# A minibinder for a Paenibacillus gamma-glutamylcyclotransferase family protein

Target sequence: MRNEKTHLLFVYGTLRLGESNHGLLEGSRCAVPEACIEGTLVDTGYGYPAVRQGTGRVYGEIYEIDEETLRRIDALEDYYGPGDPRNLYERVQTTAGTDRGDIPVLAYVSDRFAGASPIPSGDWRQYRKAKTS

Starting binder, 73 residues: SEEEERRLEELEEILKELARMLQEMLESGMSPEEVEEILREVISRLFGLGLSEEEREMVEEHERNMEKMIRQF

The two are predicted to dock like this:
């Protein structure tokens, strides 16, 4: 009766390898090191990104996580359940593109940053490093 | 009204400047606990000014965003 349910989570921001919150994924397997989802990546202005609805590409990584890890990430992202008005981010199921085809993943997305500046590259890690120069 | 819009724009500018200042404090090495305490004090003083409902909602939204910023450090 062990914890048998796992999820594939696409991460594009502070959870990515080398970013400030990656530690929450310590012990989780990186299933796909280079993947993308559809959307518009934006700089929230608070030191973290968001993805809103859009036709761009957002680059990231896919991790296989257990329920406990998912619960901790829900708390990090201020997600309280589907459609809860308290949600800062919404956890959705979407499709990630990989070099081996499309796979279903979870992702945290948000339309609450409507005035935020788009990141045209769709790559938060690249963008963050460029801001330091 | 135009006066209400002007007050909201001024309030939002104050909140954005606060966020910038808190981010600089974190980047300079101030502890997240100290920065959160500063945020809490400033927010408390803003609520003490008798804000309209729309102004209150704006403060609450910006406060949530700044709390997440602090948690990222």

The site on this gamma-glutamylcyclotransferase family protein consisted mostly of loops. Target residues Y46, Y48, L88, Y89 and F113 offered aromatic and aliphatic surface. The target's acidic E77 and D78, basic R86 and R112, and polar S20 and N21 offered charges and hydrogen-bonding groups.

All structures and outcomes described here were computed from a structural model, and none has been verified by measurement. The starting binder could not be placed on the target with confidence. Each step edited the best design so far, and edits were carried forward only where stated.

## The surface around target Y46 and Y48

Step 1 made Q23L and N65K, and predicted recognition of the target improved greatly. The binder now settled into a defined position. Its L23, in helix 1, lay against target G47, where the absence of a side chain leaves the backbone accessible. Binder K65, in helix 3, packed against target Y46, L88, R112 and F113. It also hydrogen bonded to the backbone of R112 and, through its own backbone, to target Y48.

Lysine plausibly suited this spot because its long hydrocarbon stem can lie among rings while its amine reaches a carbonyl. The edits arrived together, so neither could claim the gain alone. Both were carried forward.

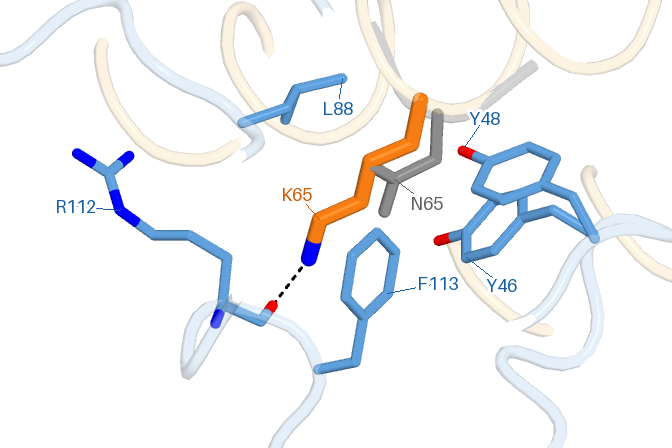
N65K is shown with the old side chain in gray, the new one in orange, and target Y46, Y48, L88, R112 and F113 in blue. Throughout, dashed lines are the polar contacts of just the one model drawn; the description keeps to bonds found in a majority of the models.

In step 2, the binder with L49M and K65F was a weaker predicted hit than the best design so far. Binder position 49, in helix 2, had no lasting target contact before or after. F65 kept the lysine's packing partners but lost the hydrogen bond to the target's R112 backbone, suggesting that a polar tip mattered. A new salt bridge from binder R64 to target D78 did not make up the difference.

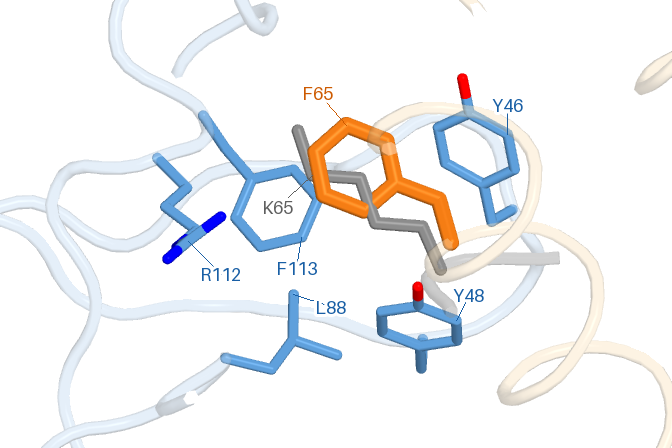
K65F is shown among target Y46, Y48, L88, R112 and F113.

The bottom line on step 3, K68N with M69V, was much poorer predicted binding. Binder K68 had rested on target Y48, L88 and Y89, hydrogen bonded to the L76 backbone and formed a salt bridge with E77. Binder M69 had leaned on target Y46. The variant could not be positioned reliably, perhaps because the shorter side chains fell short of those partners.

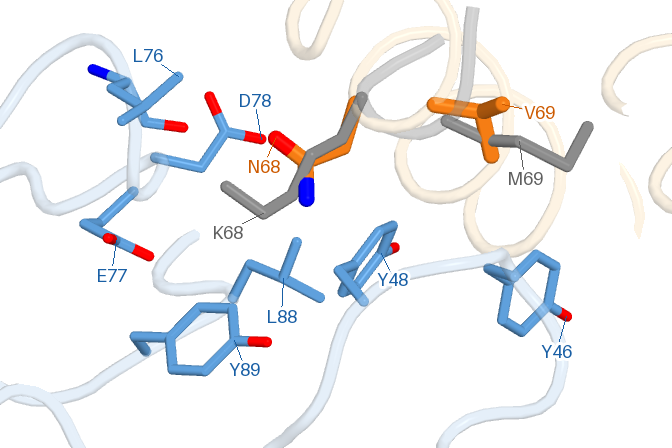
K68N and M69V are shown with target Y46, Y48, L76, E77, L88 and Y89.

For K65L and M66R in step 4, the computed binding verdict was strongly unfavorable. Binder L65 still touched target Y46, L88 and F113, but lost both the packing and the hydrogen bond at R112. Binder R66 lay against target Y46 as methionine had, and binder H62 gained a hydrogen bond to that tyrosine. The cost may have come from leucine's shorter reach, the added charge at 66, or both.

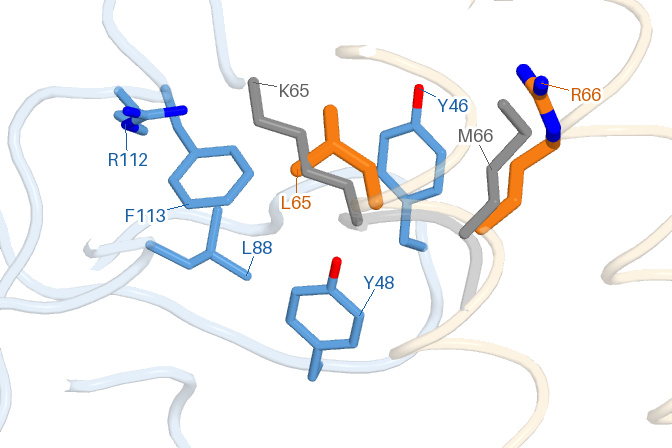
K65L and M66R are shown beside target Y46, Y48, L88, R112 and F113.

When step 5 made H62V and M69L, modelled recognition deteriorated sharply. Binder H62 had only grazed target Y46, while M69 had packed against it. Afterward, no dependable binding arrangement emerged. Valine's low helix propensity or leucine's branched shape might have contributed, but the modest original contacts did not explain so large a loss.

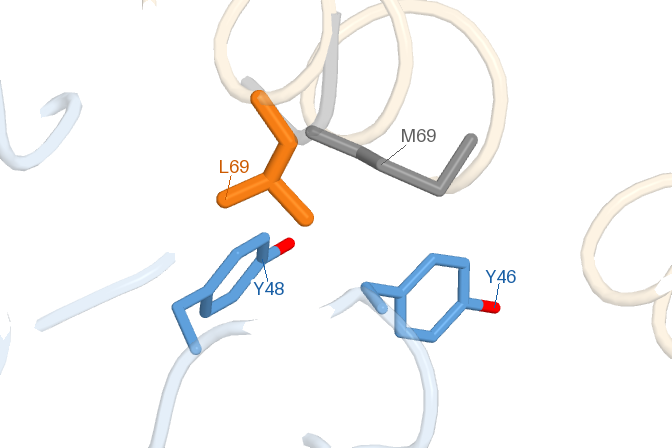
M69L is shown near target Y46 and Y48, with the variant laid onto the earlier design's pose.

## Target D78, R86 and the neighboring rings

In step 6, the binder with E12D and R64Q was a stronger predicted hit than the best design so far. Binder position 12 made no persistent target contact in either form. Binder R64 had packed against target L88, with its positive charge close to that of target R112. Q64 instead hydrogen bonded to target D78 and the R86 backbone, and binder H62 gained a hydrogen bond to target Y46.

Trading charge repulsion for a neutral amide's hydrogen bonds was the likeliest explanation, although R64Q was never tested alone. Both edits were carried forward.

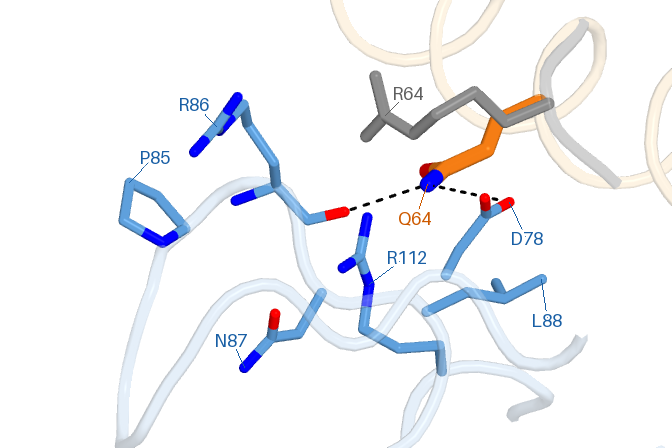
R64Q is shown with target D78, R86, N87, L88 and R112.

Step 7, H62I with Q64M, came down to poorer predicted binding. Binder I62 merely brushed target Y46, and M64 exchanged the hydrogen bonds to target D78 and R86 for packing against L88. Binder Q72 also gained contact with target Y48. The added packing apparently could not replace the polar interactions.

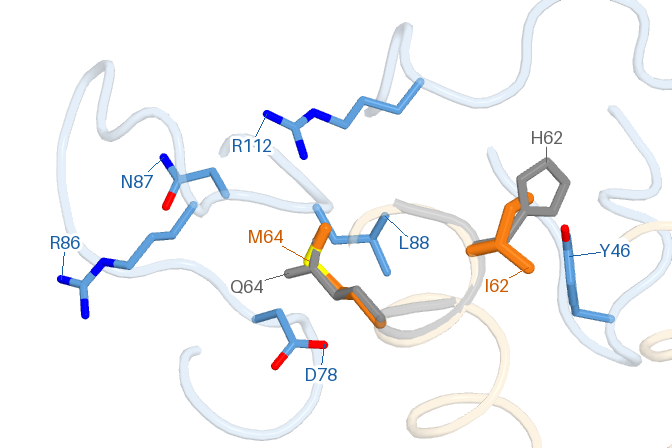
Q64M and H62I are shown with target Y46, D78, R86 and L88.

On K65Y and R71Y in step 8, the modelled binding verdict was strongly unfavorable. Binder Y65 retained the lysine's packing and hydrogen bonded to target R112 and the F113 backbone, but lost the bond to the R112 backbone. Binder R71 had bonded to the target's L76 backbone and formed a salt bridge with D78, whereas Y71 found no stable partner.

Elsewhere, binder L23 left target G47, and binder Q64 switched from target D78 to R112. The bulky rings may have shifted the binder, compounding the loss of a charge pair.

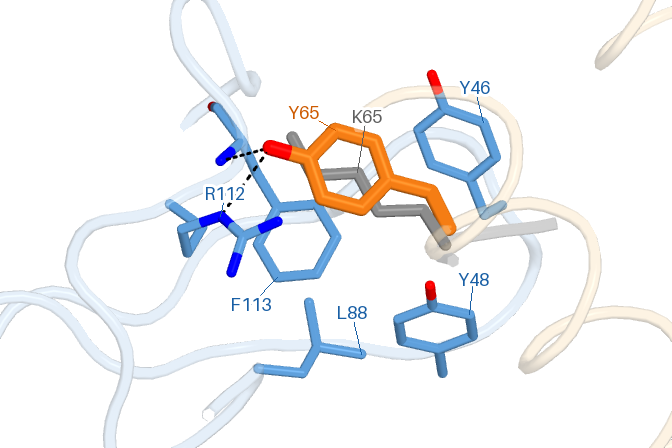
K65Y is shown among target Y46, Y48, L88, R112 and F113.

With K65V and M66R in step 9, predicted recognition deteriorated greatly. Binder V65 kept its contacts with target Y46, Y48 and F113 but no longer reached L88 or R112. Binder R66 lost the methionine's hold on target Y46. As in step 4, a shortened side chain at 65 came with arginine at 66, so their costs could not be separated.

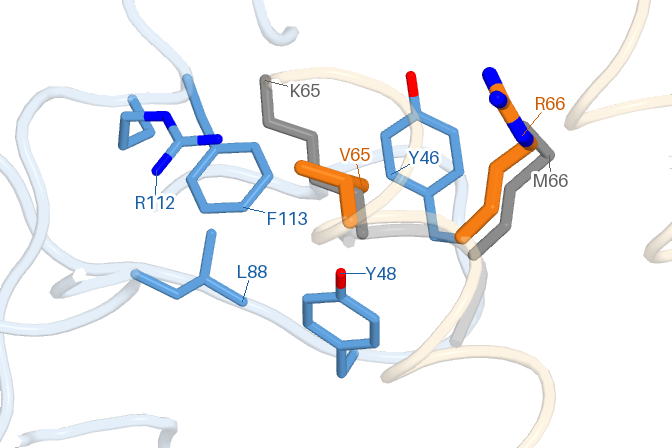
K65V and M66R are shown beside target Y46, Y48, L88, R112 and F113.

In step 10, the binder with Q64M and K68L was a weaker computed hit than the best design so far. Binder L68 preserved the packing against target Y48, L88 and Y89, but could neither bond to the L76 backbone nor pair with E77. Binder M64 again traded its hydrogen bonds for contact with target L88, and binder K65 stopped packing against target R112. Covering the hydrophobic surface seemed to be only part of what these positions did.

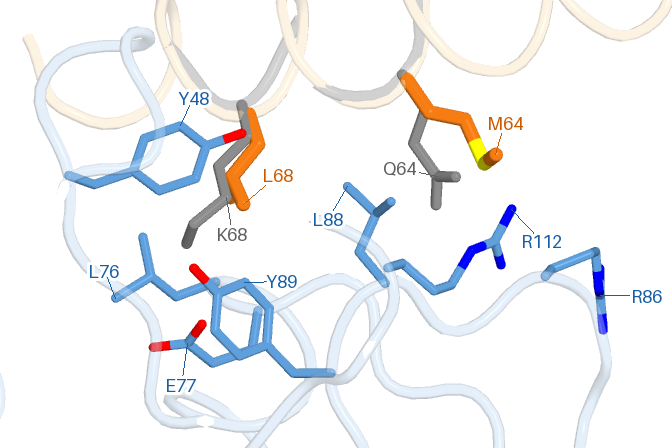
K68L and Q64M are shown with target Y48, L76, E77, R86, L88 and Y89.

The upshot of step 11, A19N with H62R, was poorer expected binding. Binder N19 kept alanine's contact with target Y46 and added a hydrogen bond to the G45 backbone, while binder R62 bonded to Y46 as histidine had. However, binder L23 lost target G47. Binder Q72 gave up its bond to target N21 for a backbone hydrogen bond with target S20 and packing against L76. The larger side chains may have nudged the binder out of place, showing why a new bond has to be weighed against changes elsewhere.

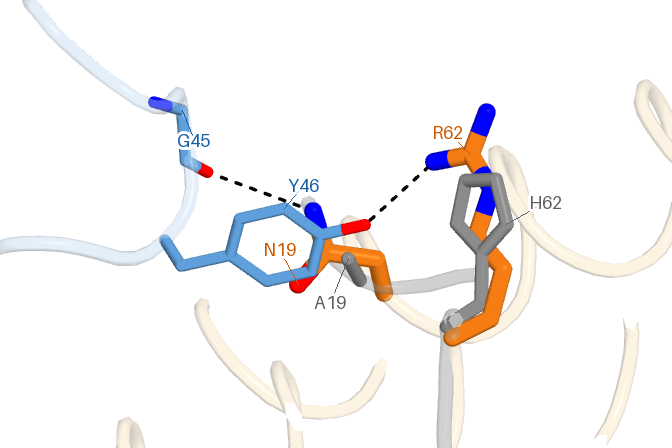
A19N and H62R are shown next to target G45 and Y46.

## Around target R112 and F113

For K65E and R71H in step 12, the predicted binding verdict was strongly unfavorable. The binder no longer had a reliable placement. Glutamate cannot donate the hydrogen bond that binder K65 had made to the target's R112 backbone. Histidine, short and mostly neutral, was probably a poor substitute for arginine opposite target D78. Either edit could have unsettled helix 3's contacts.

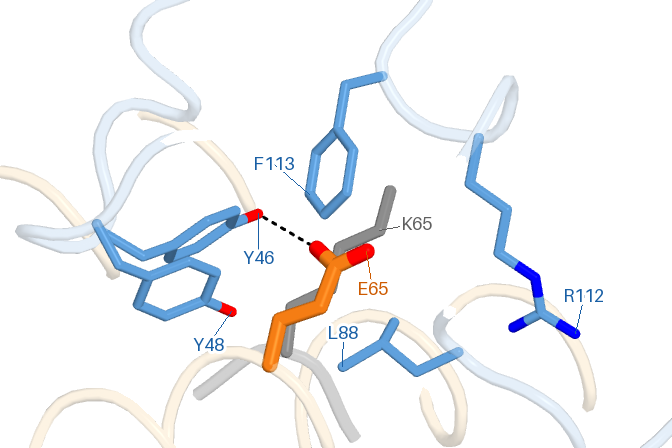
K65E is shown with target Y46, Y48, L88, R112 and F113.

Once step 13 made K65F and Q72N, computed recognition deteriorated. Binder F65 again kept the packing but lacked the bond to the target's R112 backbone. Binder N72 retained the bond to target N21, adding contact with T14 and a backbone hydrogen bond with S20, while binder Q64 gained a bond to target R112. These additions apparently did not offset losing the lysine, although Q72N may have had its own cost.

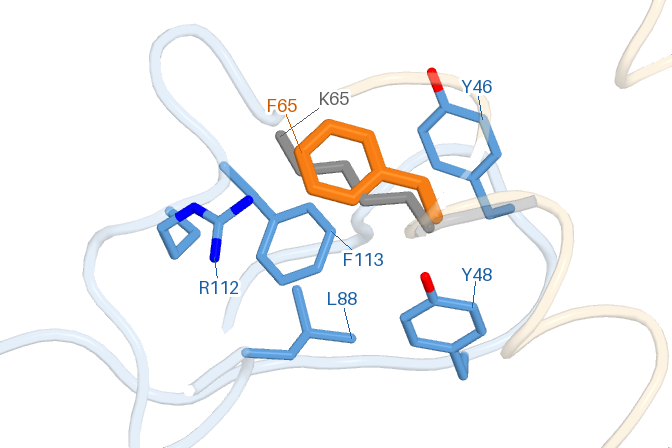
K65F is shown against target Y46, Y48, L88, R112 and F113.

In step 14, the binder with E61Y and M69W was a far weaker predicted hit than the best design so far. Binder E61 had packed against target R112 and formed a salt bridge with it, and binder M69 had rested on target Y46. With both replaced by large rings, the binding position became uncertain. Valine, leucine and tryptophan at 69 had now all accompanied this result, hinting that flexible, unbranched methionine fitted best, though each came with a second edit.

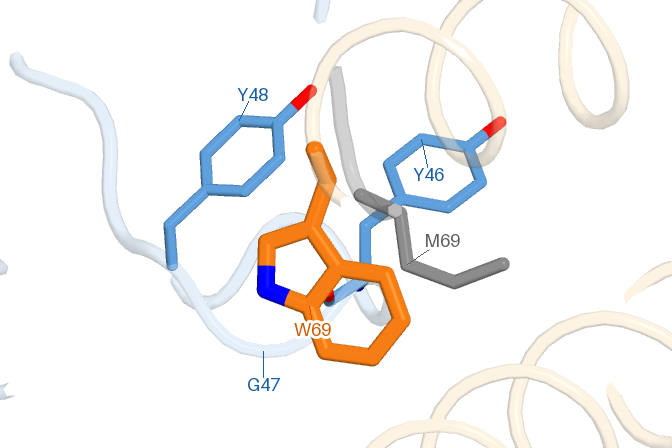
M69W is shown beside target Y46, G47 and Y48.

The bottom line on step 15, Q64E with K65F, was poorer modelled binding. Binder E64 formed a salt bridge with target R112 in place of the bonds to D78 and R86, perhaps partly because D78 repelled it. Binder F65 again lacked the bond to the target's R112 backbone, and binder R71 lost its bond to the target's L76 backbone. The new charge pair did not appear to cover those losses.

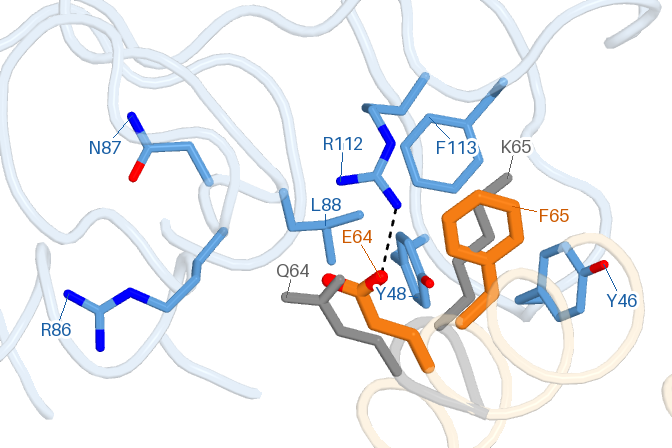
K65F and Q64E are shown with target Y46, Y48, R86, L88, R112 and F113.

On E61V and M66F in step 16, the expected binding verdict was unfavorable. Binder V61 lost touch with target R112, while F66 lay against target Y46 as methionine had. Binder Q64 also lost its bond to target D78, and binder K65 its packing against R112. One reading was that the salt bridge had helped hold this region in register, though the larger ring at 66 could also have disturbed it.

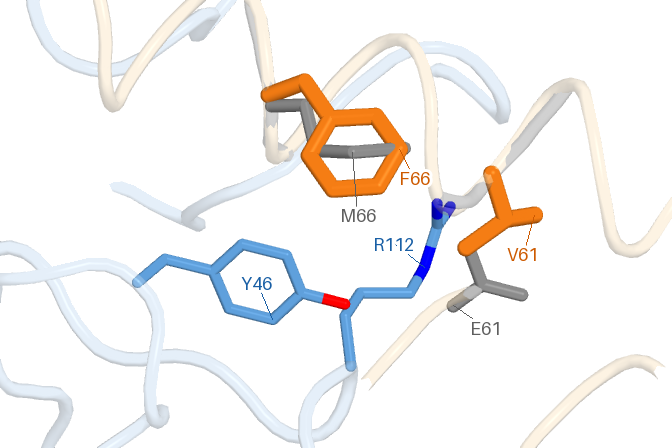
M66F and E61V are shown with target Y46 and R112.

When step 17 made E61R and Q64R, predicted recognition deteriorated. Binder R61 only skimmed target R112, and R64 had just glancing contact with target D78 and R86. The salt bridge and hydrogen bonds at these positions were gone. Positive charges near the target's own arginines were probably unwelcome, consistent with step 6.

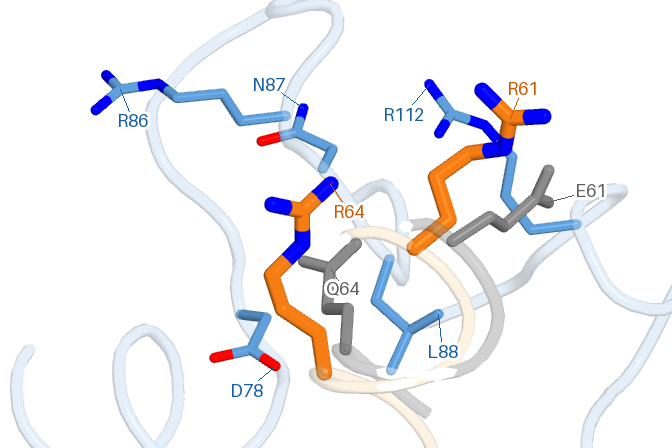
Q64R and E61R are shown with target D78, R86, N87, L88 and R112.

In step 18, the binder with E61L and K65E was a far weaker modelled hit than the best design so far. Binder L61 scarcely reached target R112. Binder E65 hydrogen bonded to target Y46 and kept its contacts with Y48 and F113, but lost L88 and R112. Although binder Q64 gained a bond to target R112, both edited positions had released that arginine, which plausibly accounted for much of the drop.

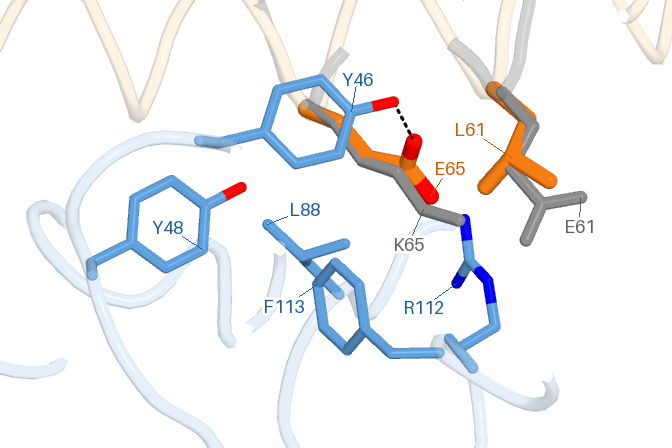
K65E and E61L are shown among target Y46, Y48, L88, R112 and F113.

## The interface as a whole

The best design overall came from step 6 and carried E12D, Q23L, R64Q and N65K. Its predicted binding was far better than that of the starting binder, and its interface was modelled with confidence.

Final binder: SEEEERRLEELDEILKELARMLLEMLESGMSPEEVEEILREVISRLFGLGLSEEEREMVEEHEQKMEKMIRQF

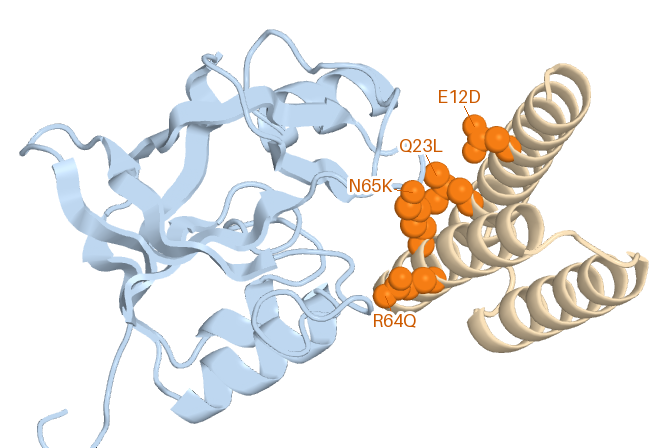
The whole final complex is shown with the target in pale blue, the binder in pale orange, and the side chains that differ from the start as orange spheres.

The predictions favored an interface carried by binder helix 3, with lysines at 65 and 68 combining packing and polar bonds. K65 lay among target Y46, L88 and F113 and reached the R112 backbone. K68 crossed target Y48, L88 and Y89 to reach L76 and E77. Around them, the favored binder had an acid at 61 facing target R112, a neutral amide at 64 for target D78 and R86, and an arginine at 71 opposite D78. Binder H62 and Q72 supplied hydrogen bonds to target Y46 and N21, respectively. The binder's small A19 and flexible M66 and M69 covered target Y46, with binder L23 against the adjacent G47.

The predictions disfavored designs that replaced either lysine with a shorter or purely hydrophobic residue, put a ring or an acid at 65, placed arginine at 61 or 64, or gave up the methionines or the salt bridges. Because edits came in pairs, these preferences remained inferences. Together they pointed to long, flexible side chains over the target's rings, with polar ends matched to the nearby backbone groups and charges.